Side-chain replacements in a minibinder against a RelE/ParE family toxin

Our target is a type II toxin-antitoxin system RelE/ParE family toxin from Bacillota.

Target sequence: MGYKVESTRLAGQDLDEILNYMVKELGSPSAAVDFVDEVDSCYARLAEMPEMYEPCRDIRLKALGYRRAVIKNYVMIYKVVQSISTVFILRFFYGGRDYEKLL

Starting minibinder: GTLVWKTDTVRVFIEPVEKDGRPKVKVTVILRVNEKGDEEEYIYYIPESEFNTNKLLEALAEGINRANEKFGTNISFTSLLAMRGSLSSQ

The two are predicted to dock like this:
Amino acid sequence: MGYKVESTRLAGQDLDEILNYMVKELGSPSAAVDFVDEVDSCYARLAEMPEMYEPCRDIRLKALGYRRAVIKNYVMIYKVVQSISTVFILRFFYGGRDYEKLL
Amino acid sequence: GTLVWKTDTVRVFIEPVEKDGRPKVKVTVILRVNEKGDEEEYIYYIPESEFNTNKLLEALAEGINRANEKFGTNISFTSLLAMRGSLSSQ
Repeated sequence: MGYKVESTRLAGQDLDEILNYMVKELGSPSAAVDFVDEVDSCYARLAEMPEMYEPCRDIRLKALGYRRAVIKNYVMIYKVVQSISTVFILRFFYGGRDYEKLL
Repeated sequence: GTLVWKTDTVRVFIEPVEKDGRPKVKVTVILRVNEKGDEEEYIYYIPESEFNTNKLLEALAEGINRANEKFGTNISFTSLLAMRGSLSSQ
């Protein structure tokens, strides 16, 4: 019995911005499709193994239960809520950003 | 054509055709571009030998990009993930 994976509104907005950049600015629909495939695979893995990826290193974010997964050049921030067997996808950031200050 | 994906904003159809003497798959992407329900249609021809789920999703991505540029809309590219997930469940 796997976990449910739910995307927050902000995560959806982040993902849309990333995909829009790939299609529009990079001119690469194929890069966008490849990224989507990786995100879909990541969600499938989290449904089976929600704590597969490591906690955030920042002490405050770790105390909030935030975890991070690297997908291509991006970092996905998520949280596991065991009581309802649900993984919440919280944010996507470009991996070079100091994203801890944005949370 | 055959309807393969539908949301309130997006409809995607496919149909095998012959074009330029070769078997192709005609991908039709229909996008709602305003609250009045006006729709825009984008057509892509993909060689049948090259057709797969990724190429279908690339056509959808291109259609969304073109509609957003032409009409100033913000049709979400997260439709790519939703469609991918739906097709993967089969």

Nobody has measured binding here, so every structure and effect we discuss is a computed prediction.

We begin with the starting design as our reference and make the replacement Ala61Val in the binder's first helix, where alanine just grazes the target's Val23 and Pro29. Predicted affinity decreases sharply, and the model cannot place the binder with confidence. Valine probably needs more room than this spot offers, and its branched side chain is less suited to a helix. We keep alanine.

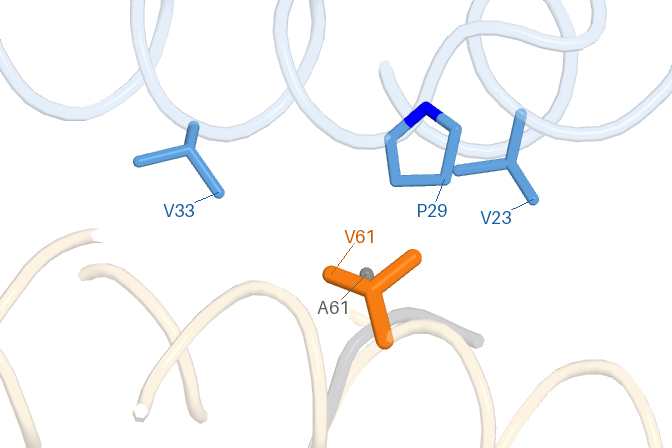
Ala61Val beside target Val23, Pro29 and Val33, with the old side chain in gray, the new one in orange and target residues in blue. Throughout, dashed lines are the polar contacts of just the one model drawn; some don't hold up in repeat predictions, and the text doesn't count them.

Round two takes us to the second helix for Leu81Ile. This leucine rests against the target's Val36, Val39, Asp40 and Tyr43. The predicted effect is negative, so the reference stands. Isoleucine retains both valines and reaches target Leu15, but gives up Asp40 and Tyr43. Since the two side chains are the same size, shape seems to matter here.

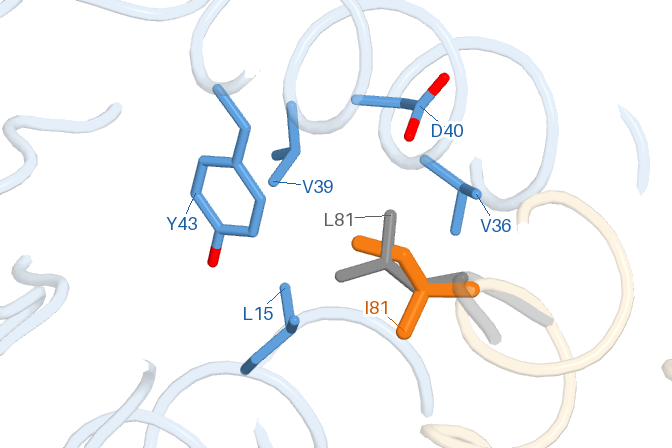
Leu81Ile among target Leu15, Val36, Val39, Asp40 and Tyr43.

Staying with that leucine and its largely nonpolar patch, we try Leu81Asn. There is a large decrease in predicted affinity, and no reliable complex emerges. Burying a polar amide among valines is likely to be costly, and leucine stays.

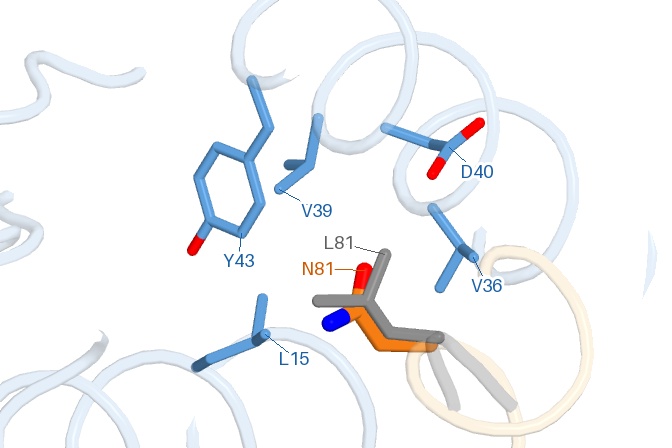
Leu81Asn with target Leu15, Val36, Val39, Asp40 and Tyr43.

Round four is Ser88Lys, farther along the second helix, where serine only brushes the target's Asp40. Predicted affinity increases, and this variant becomes the reference. Lysine forms a salt bridge with Asp40, which suggests that its length and positive charge let it use an acidic group serine could hardly reach.

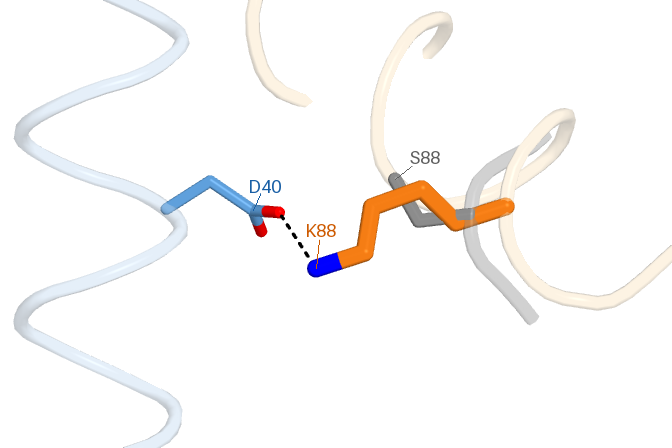
Ser88Lys next to target Asp40.

Next comes Thr78Ser, early in the same helix. Threonine sits against the target's Gly12, Leu15 and Asp16. Here the predicted effect is negative, and we retain threonine. Serine is left with a faint contact to Asp16, although binder Ser76 gains a hydrogen bond to that residue. Apparently the bond does not make up for the packing lost with threonine's methyl group.

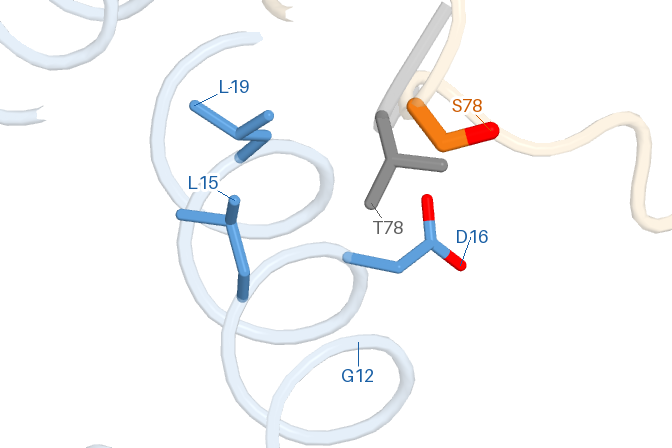
Thr78Ser facing target Gly12, Leu15, Asp16 and Leu19.

In round six, Asn65Ala changes a first-helix residue that leans on the target's Val23. Predicted affinity decreases steeply, so asparagine remains. The binder has no dependable placement. Alanine may be too short to cover Val23, though that contact alone hardly explains so large an effect.

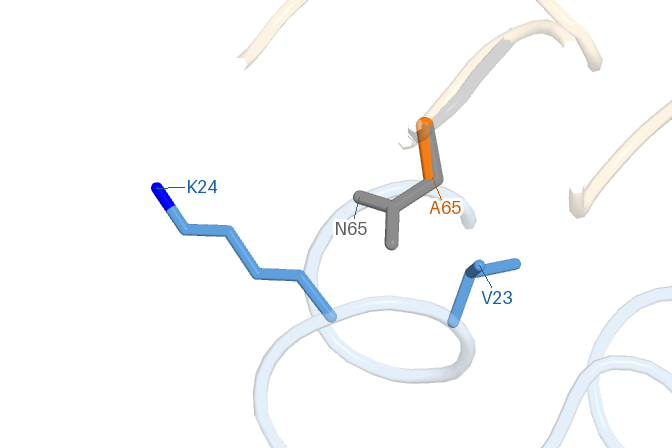
Asn65Ala, overlaid on the earlier design's pose, near target Val23 and Lys24.

Round seven pairs Ser49Glu with Thr73Ile. Both positions lie in binder loops, and neither has a consistent contact with the target. Predicted affinity is essentially unchanged, and we carry neither forward. The new side chains also fail to engage the target, presumably the reason the pair makes so little difference.

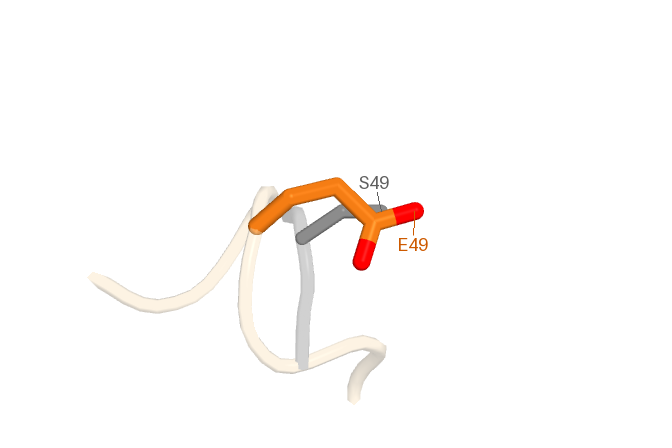
Ser49Glu, with no target residue near enough to be drawn.

With Ala61Arg we return to the first-helix alanine that lightly touches target Val23 and Pro29. The predicted effect is strongly negative, and the model finds no convincing bound arrangement. Valine and arginine differ greatly in chemistry but are both larger than alanine, so crowding is a plausible common cause. The reference stays as it is.

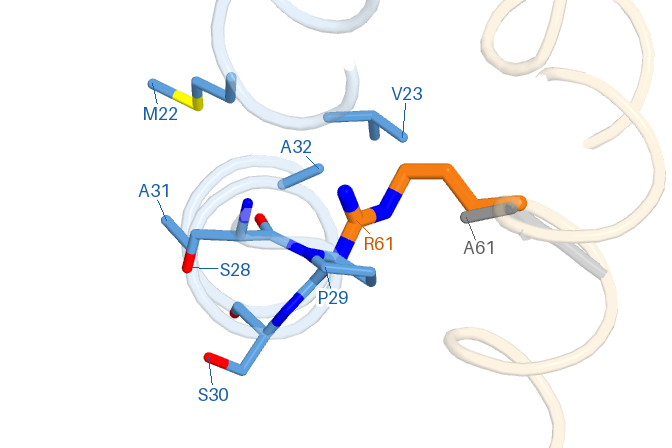
Ala61Arg, placed on the earlier design's pose, with target Met22, Val23, Ser28, Pro29, Ser30, Ala31 and Ala32.

One position along, round nine tests Glu62Pro. The glutamate makes only glancing contact with the target's Pro29. Predicted affinity decreases greatly, and we set the variant aside. How it would sit on the target is uncertain. Proline lacks the backbone hydrogen needed for helical hydrogen bonding, so the damage is probably to the first helix itself.

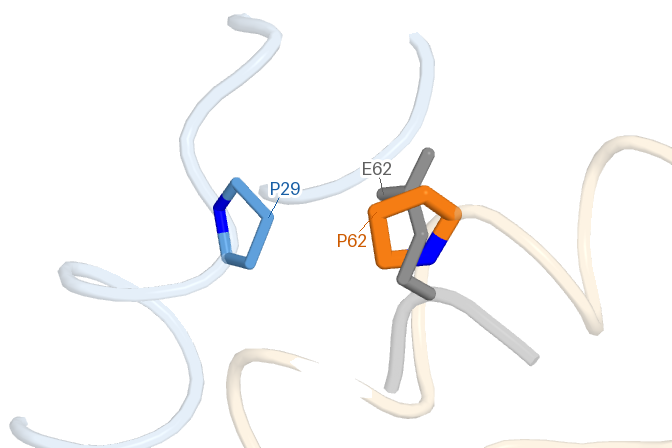
Glu62Pro beside target Pro29.

Round ten combines Glu58Leu and Ala61Gly in the first helix. The glutamate lies across target Pro29, Ser30 and Val33, while the alanine skims Val23 and Pro29. Together they have a negative predicted effect, and neither is kept. Leucine preserves the glutamate's partners, but glycine has no lasting contact. Elsewhere, binder Ser76 gains a hydrogen bond to target Asp16, and binder Thr78 loses target Gly12. Glycine may loosen the helix, but we cannot separate the two replacements.

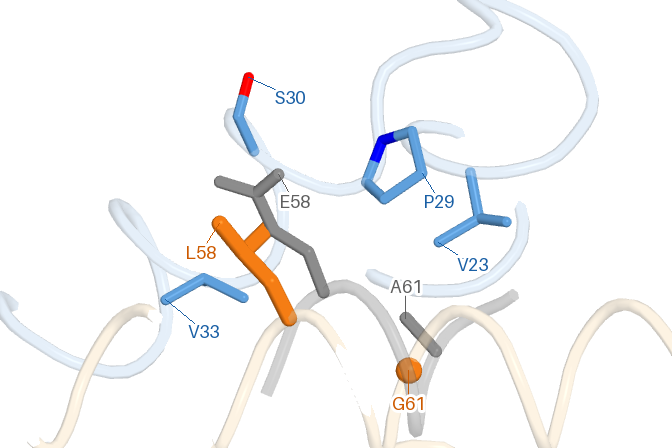
Glu58Leu and Ala61Gly with target Val23, Pro29, Ser30 and Val33.

Now consider Leu80Asp, at a second-helix leucine that presses on the target's Val36. We see a large decrease in predicted affinity, with no trustworthy model of the complex. A carboxylate would probably have to shed water to sit against valine, and this face of the target is already acidic. Leucine keeps its place.

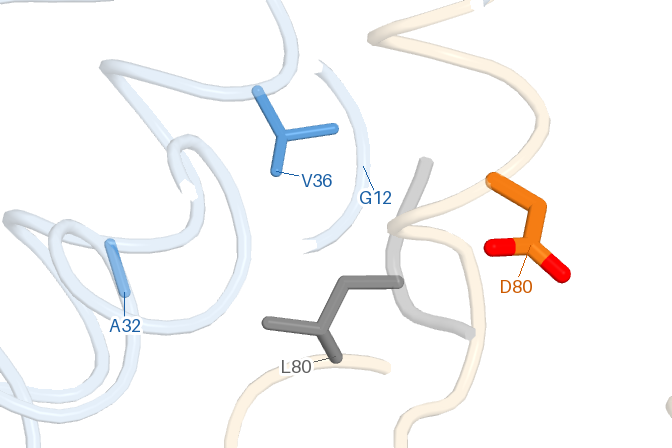
Leu80Asp, superimposed on the earlier design's pose, near target Gly12, Ala32 and Val36.

Round twelve makes the single replacement Glu58Asn, at the glutamate spanning target Pro29, Ser30 and Val33. Predicted affinity decreases, leaving the reference in place. Asparagine trades that packing for a hydrogen bond to the backbone of Ser30. Binder Glu62 settles against Pro29, while binder Thr78 loses target Gly12. The broader coverage of a longer side chain may be worth more here than the hydrogen bond.

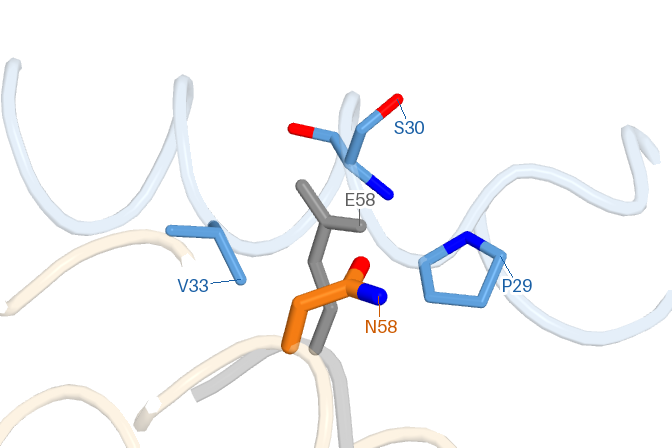
Glu58Asn alongside target Pro29, Ser30 and Val33.

We turn to Phe77Val in the second helix. This phenylalanine nestles against the target's Leu19, Asn20 and Val23, and its backbone forms a hydrogen bond to target Asp16. The predicted effect is heavily negative, and the binder's position becomes uncertain. Valine is hydrophobic too, but is likely too small to cover the surface under the ring. We hold on to phenylalanine.

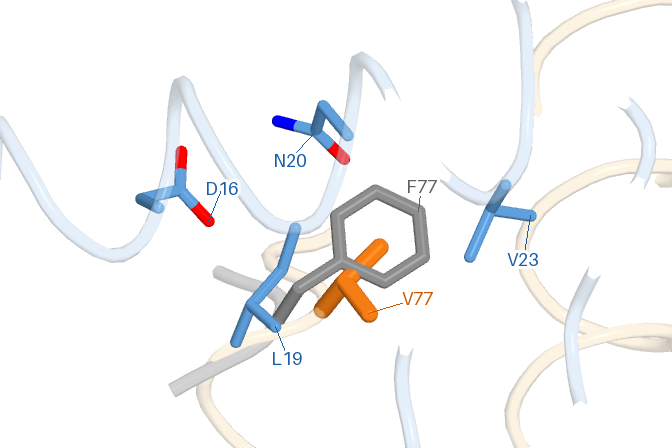
Phe77Val against target Asp16, Leu19, Asn20 and Val23.

Round fourteen is Arg84His, also in the second helix. In the current reference, arginine lies along target Val36 and Asp37 and forms a salt bridge with the latter. Predicted affinity decreases markedly, so histidine is dropped. There is no well-defined complex to inspect, but a shorter, mostly uncharged side chain would be expected to forfeit the salt bridge.

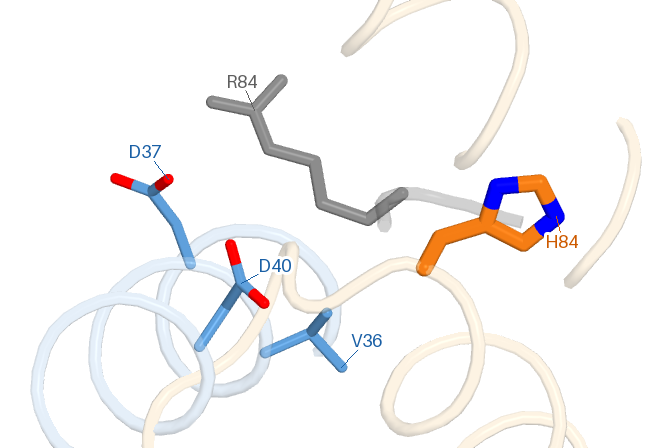
Arg84His, laid over the earlier design's pose, with target Val36, Asp37 and Asp40.

In round fifteen we make Glu62Lys and Arg84Lys together. The glutamate is barely in reach of target Pro29, and the arginine contacts target Val36 while pairing with Asp37. The predicted effect is positive, and both lysines enter the reference. Lys62 now rests on Pro29, and Lys84 keeps arginine's contacts, salt bridge included, while adding target Asp40. Binder Asn54 also gains a hydrogen bond to Asp37, and binder Lys88 packs against Asp40. A closer fit around these acidic residues may be responsible, though we cannot credit either replacement alone.

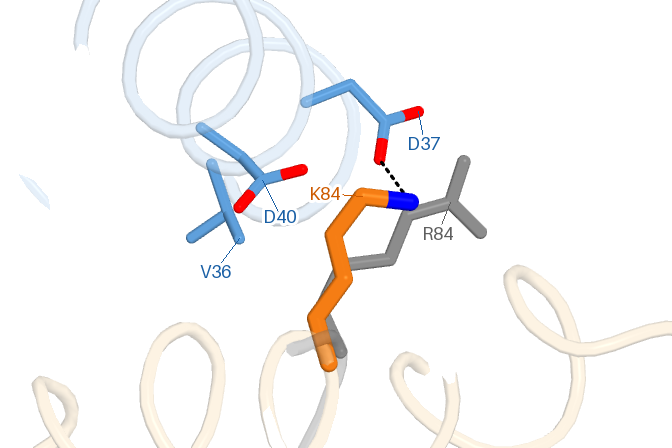
Arg84Lys beside target Val36, Asp37 and Asp40.

Phe77Asn brings us back to the ring covering target Leu19, Asn20 and Val23. Predicted affinity decreases by a wide margin, and the reference holds. Asparagine keeps the backbone hydrogen bond to target Asp16, bonds to it through the side chain as well, and still touches Leu19. However, Asn20 and Val23 are lost, as is the packing of binder Lys88 on target Asp40. An added polar bond seems a poor substitute for the ring's broad surface.

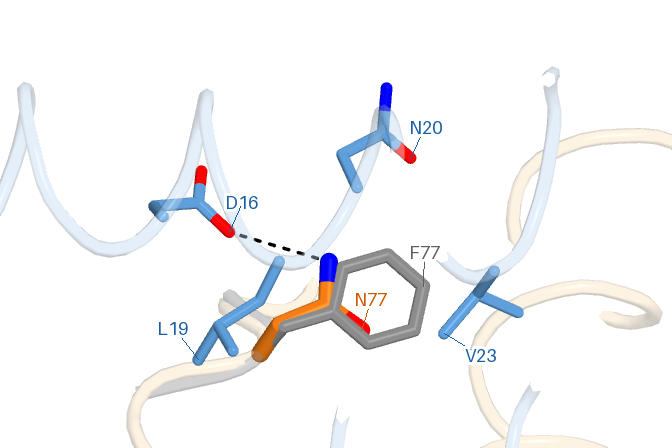
Phe77Asn among target Asp16, Leu19, Asn20 and Val23.

Round seventeen alters both helices, with Glu58Trp and Phe77Lys. The glutamate contacts target Pro29, Ser30 and Val33, and the phenylalanine's ring contacts Leu19, Asn20 and Val23. The pair has a strongly negative predicted effect and is not retained. The model settles on no credible binding mode. Losing the ring could be enough, judging by the other replacements there, so we learn little about tryptophan.

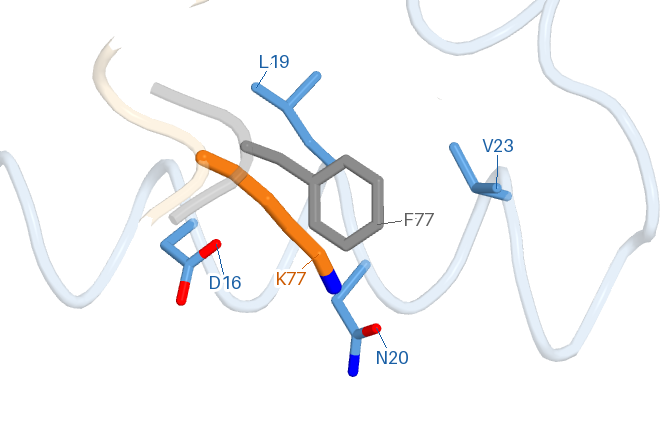
Phe77Lys, overlaid on the earlier design's pose, with target Asp16, Leu19, Asn20 and Val23.

Then we try Phe77Arg alone, replacing the same ring over target Leu19, Asn20 and Val23. Predicted affinity decreases sharply, and phenylalanine stays. The binder cannot be reliably positioned. Arginine is large, so bulk alone appears insufficient, and its charge is probably ill suited to this mostly nonpolar patch.

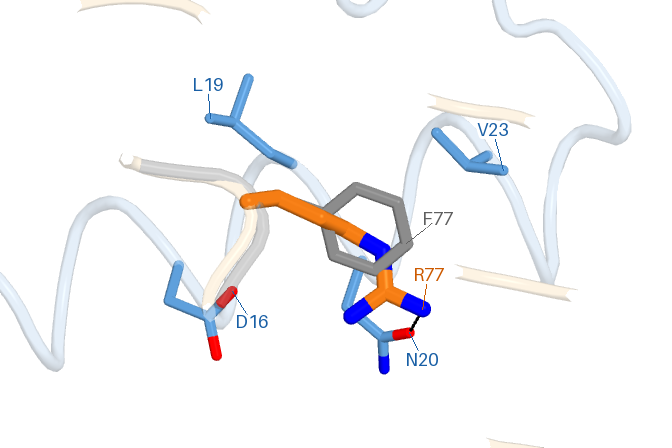
Phe77Arg facing target Asp16, Leu19, Asn20 and Val23.

Round nineteen is Gly85Gln, at a second-helix glycine with no persistent target contact. Predicted affinity increases greatly, and the variant becomes the reference. Glutamine only grazes the target's Asp40 and Tyr43, too little to explain the size of the gain. One possibility is that replacing a flexible glycine steadies the helix that carries so much of the interface.

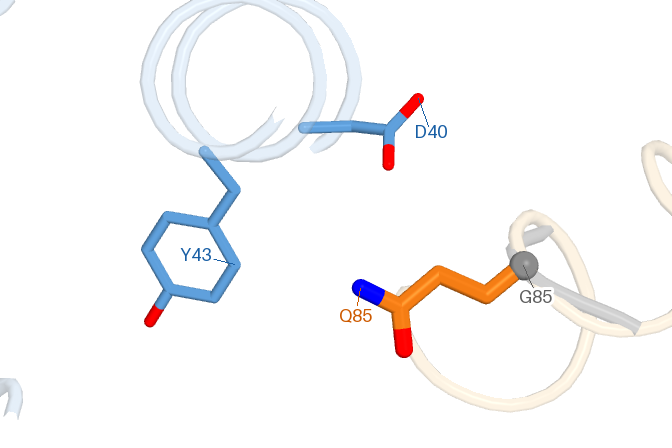
Gly85Gln near target Asp40 and Tyr43.

That variant is the best of the series. It carries Glu62Lys, Arg84Lys, Gly85Gln and Ser88Lys, its interface is modelled with confidence, and its predicted affinity is far above that of the start.

Its sequence: GTLVWKTDTVRVFIEPVEKDGRPKVKVTVILRVNEKGDEEEYIYYIPESEFNTNKLLEALAKGINRANEKFGTNISFTSLLAMKQSLKSQ

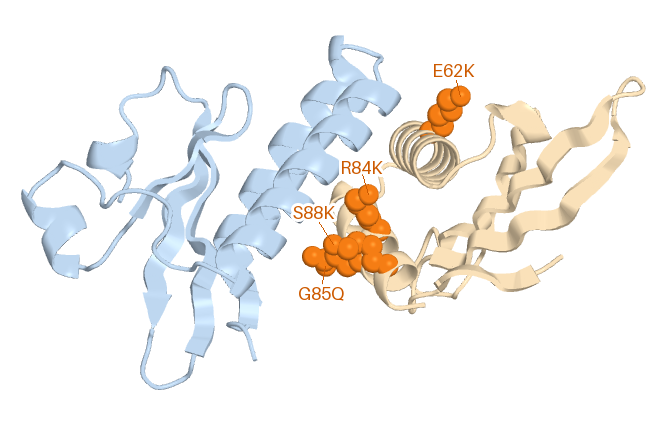
The whole final complex, with the target in pale blue, the binder in pale orange and side chains that differ from the start as orange spheres.

So what does this target want from a binder? The predictions favor two helices, with the second supplying a closely fitted, mostly hydrophobic core. Binder Phe77 lays an aromatic ring over target Leu19, Asn20 and Val23, and Thr78 fits against target Gly12, Leu15 and Asp16. Binder Leu80 and Leu81 meet around target Val36, with leucine preferred even to isoleucine at position 81. Beside this core, the target's Asp37 and Asp40 favor long, positive side chains at binder positions 84 and 88, and glutamine is preferred to glycine at 85.

On the binder's first helix, the favored design has Asn54, Leu57 and Glu58 against target Val33, a small alanine at 61, and Asn65 on target Val23. Binder Lys62 rests on target Pro29, though its separate contribution is unknown.

The predictions argue against crowding position 61, putting proline in the first helix, giving up the ring at 77, or introducing polar groups at 80 and 81. They also discourage shortening the side chains at 58, 65 and 78, even where a new hydrogen bond appears in place of the lost packing.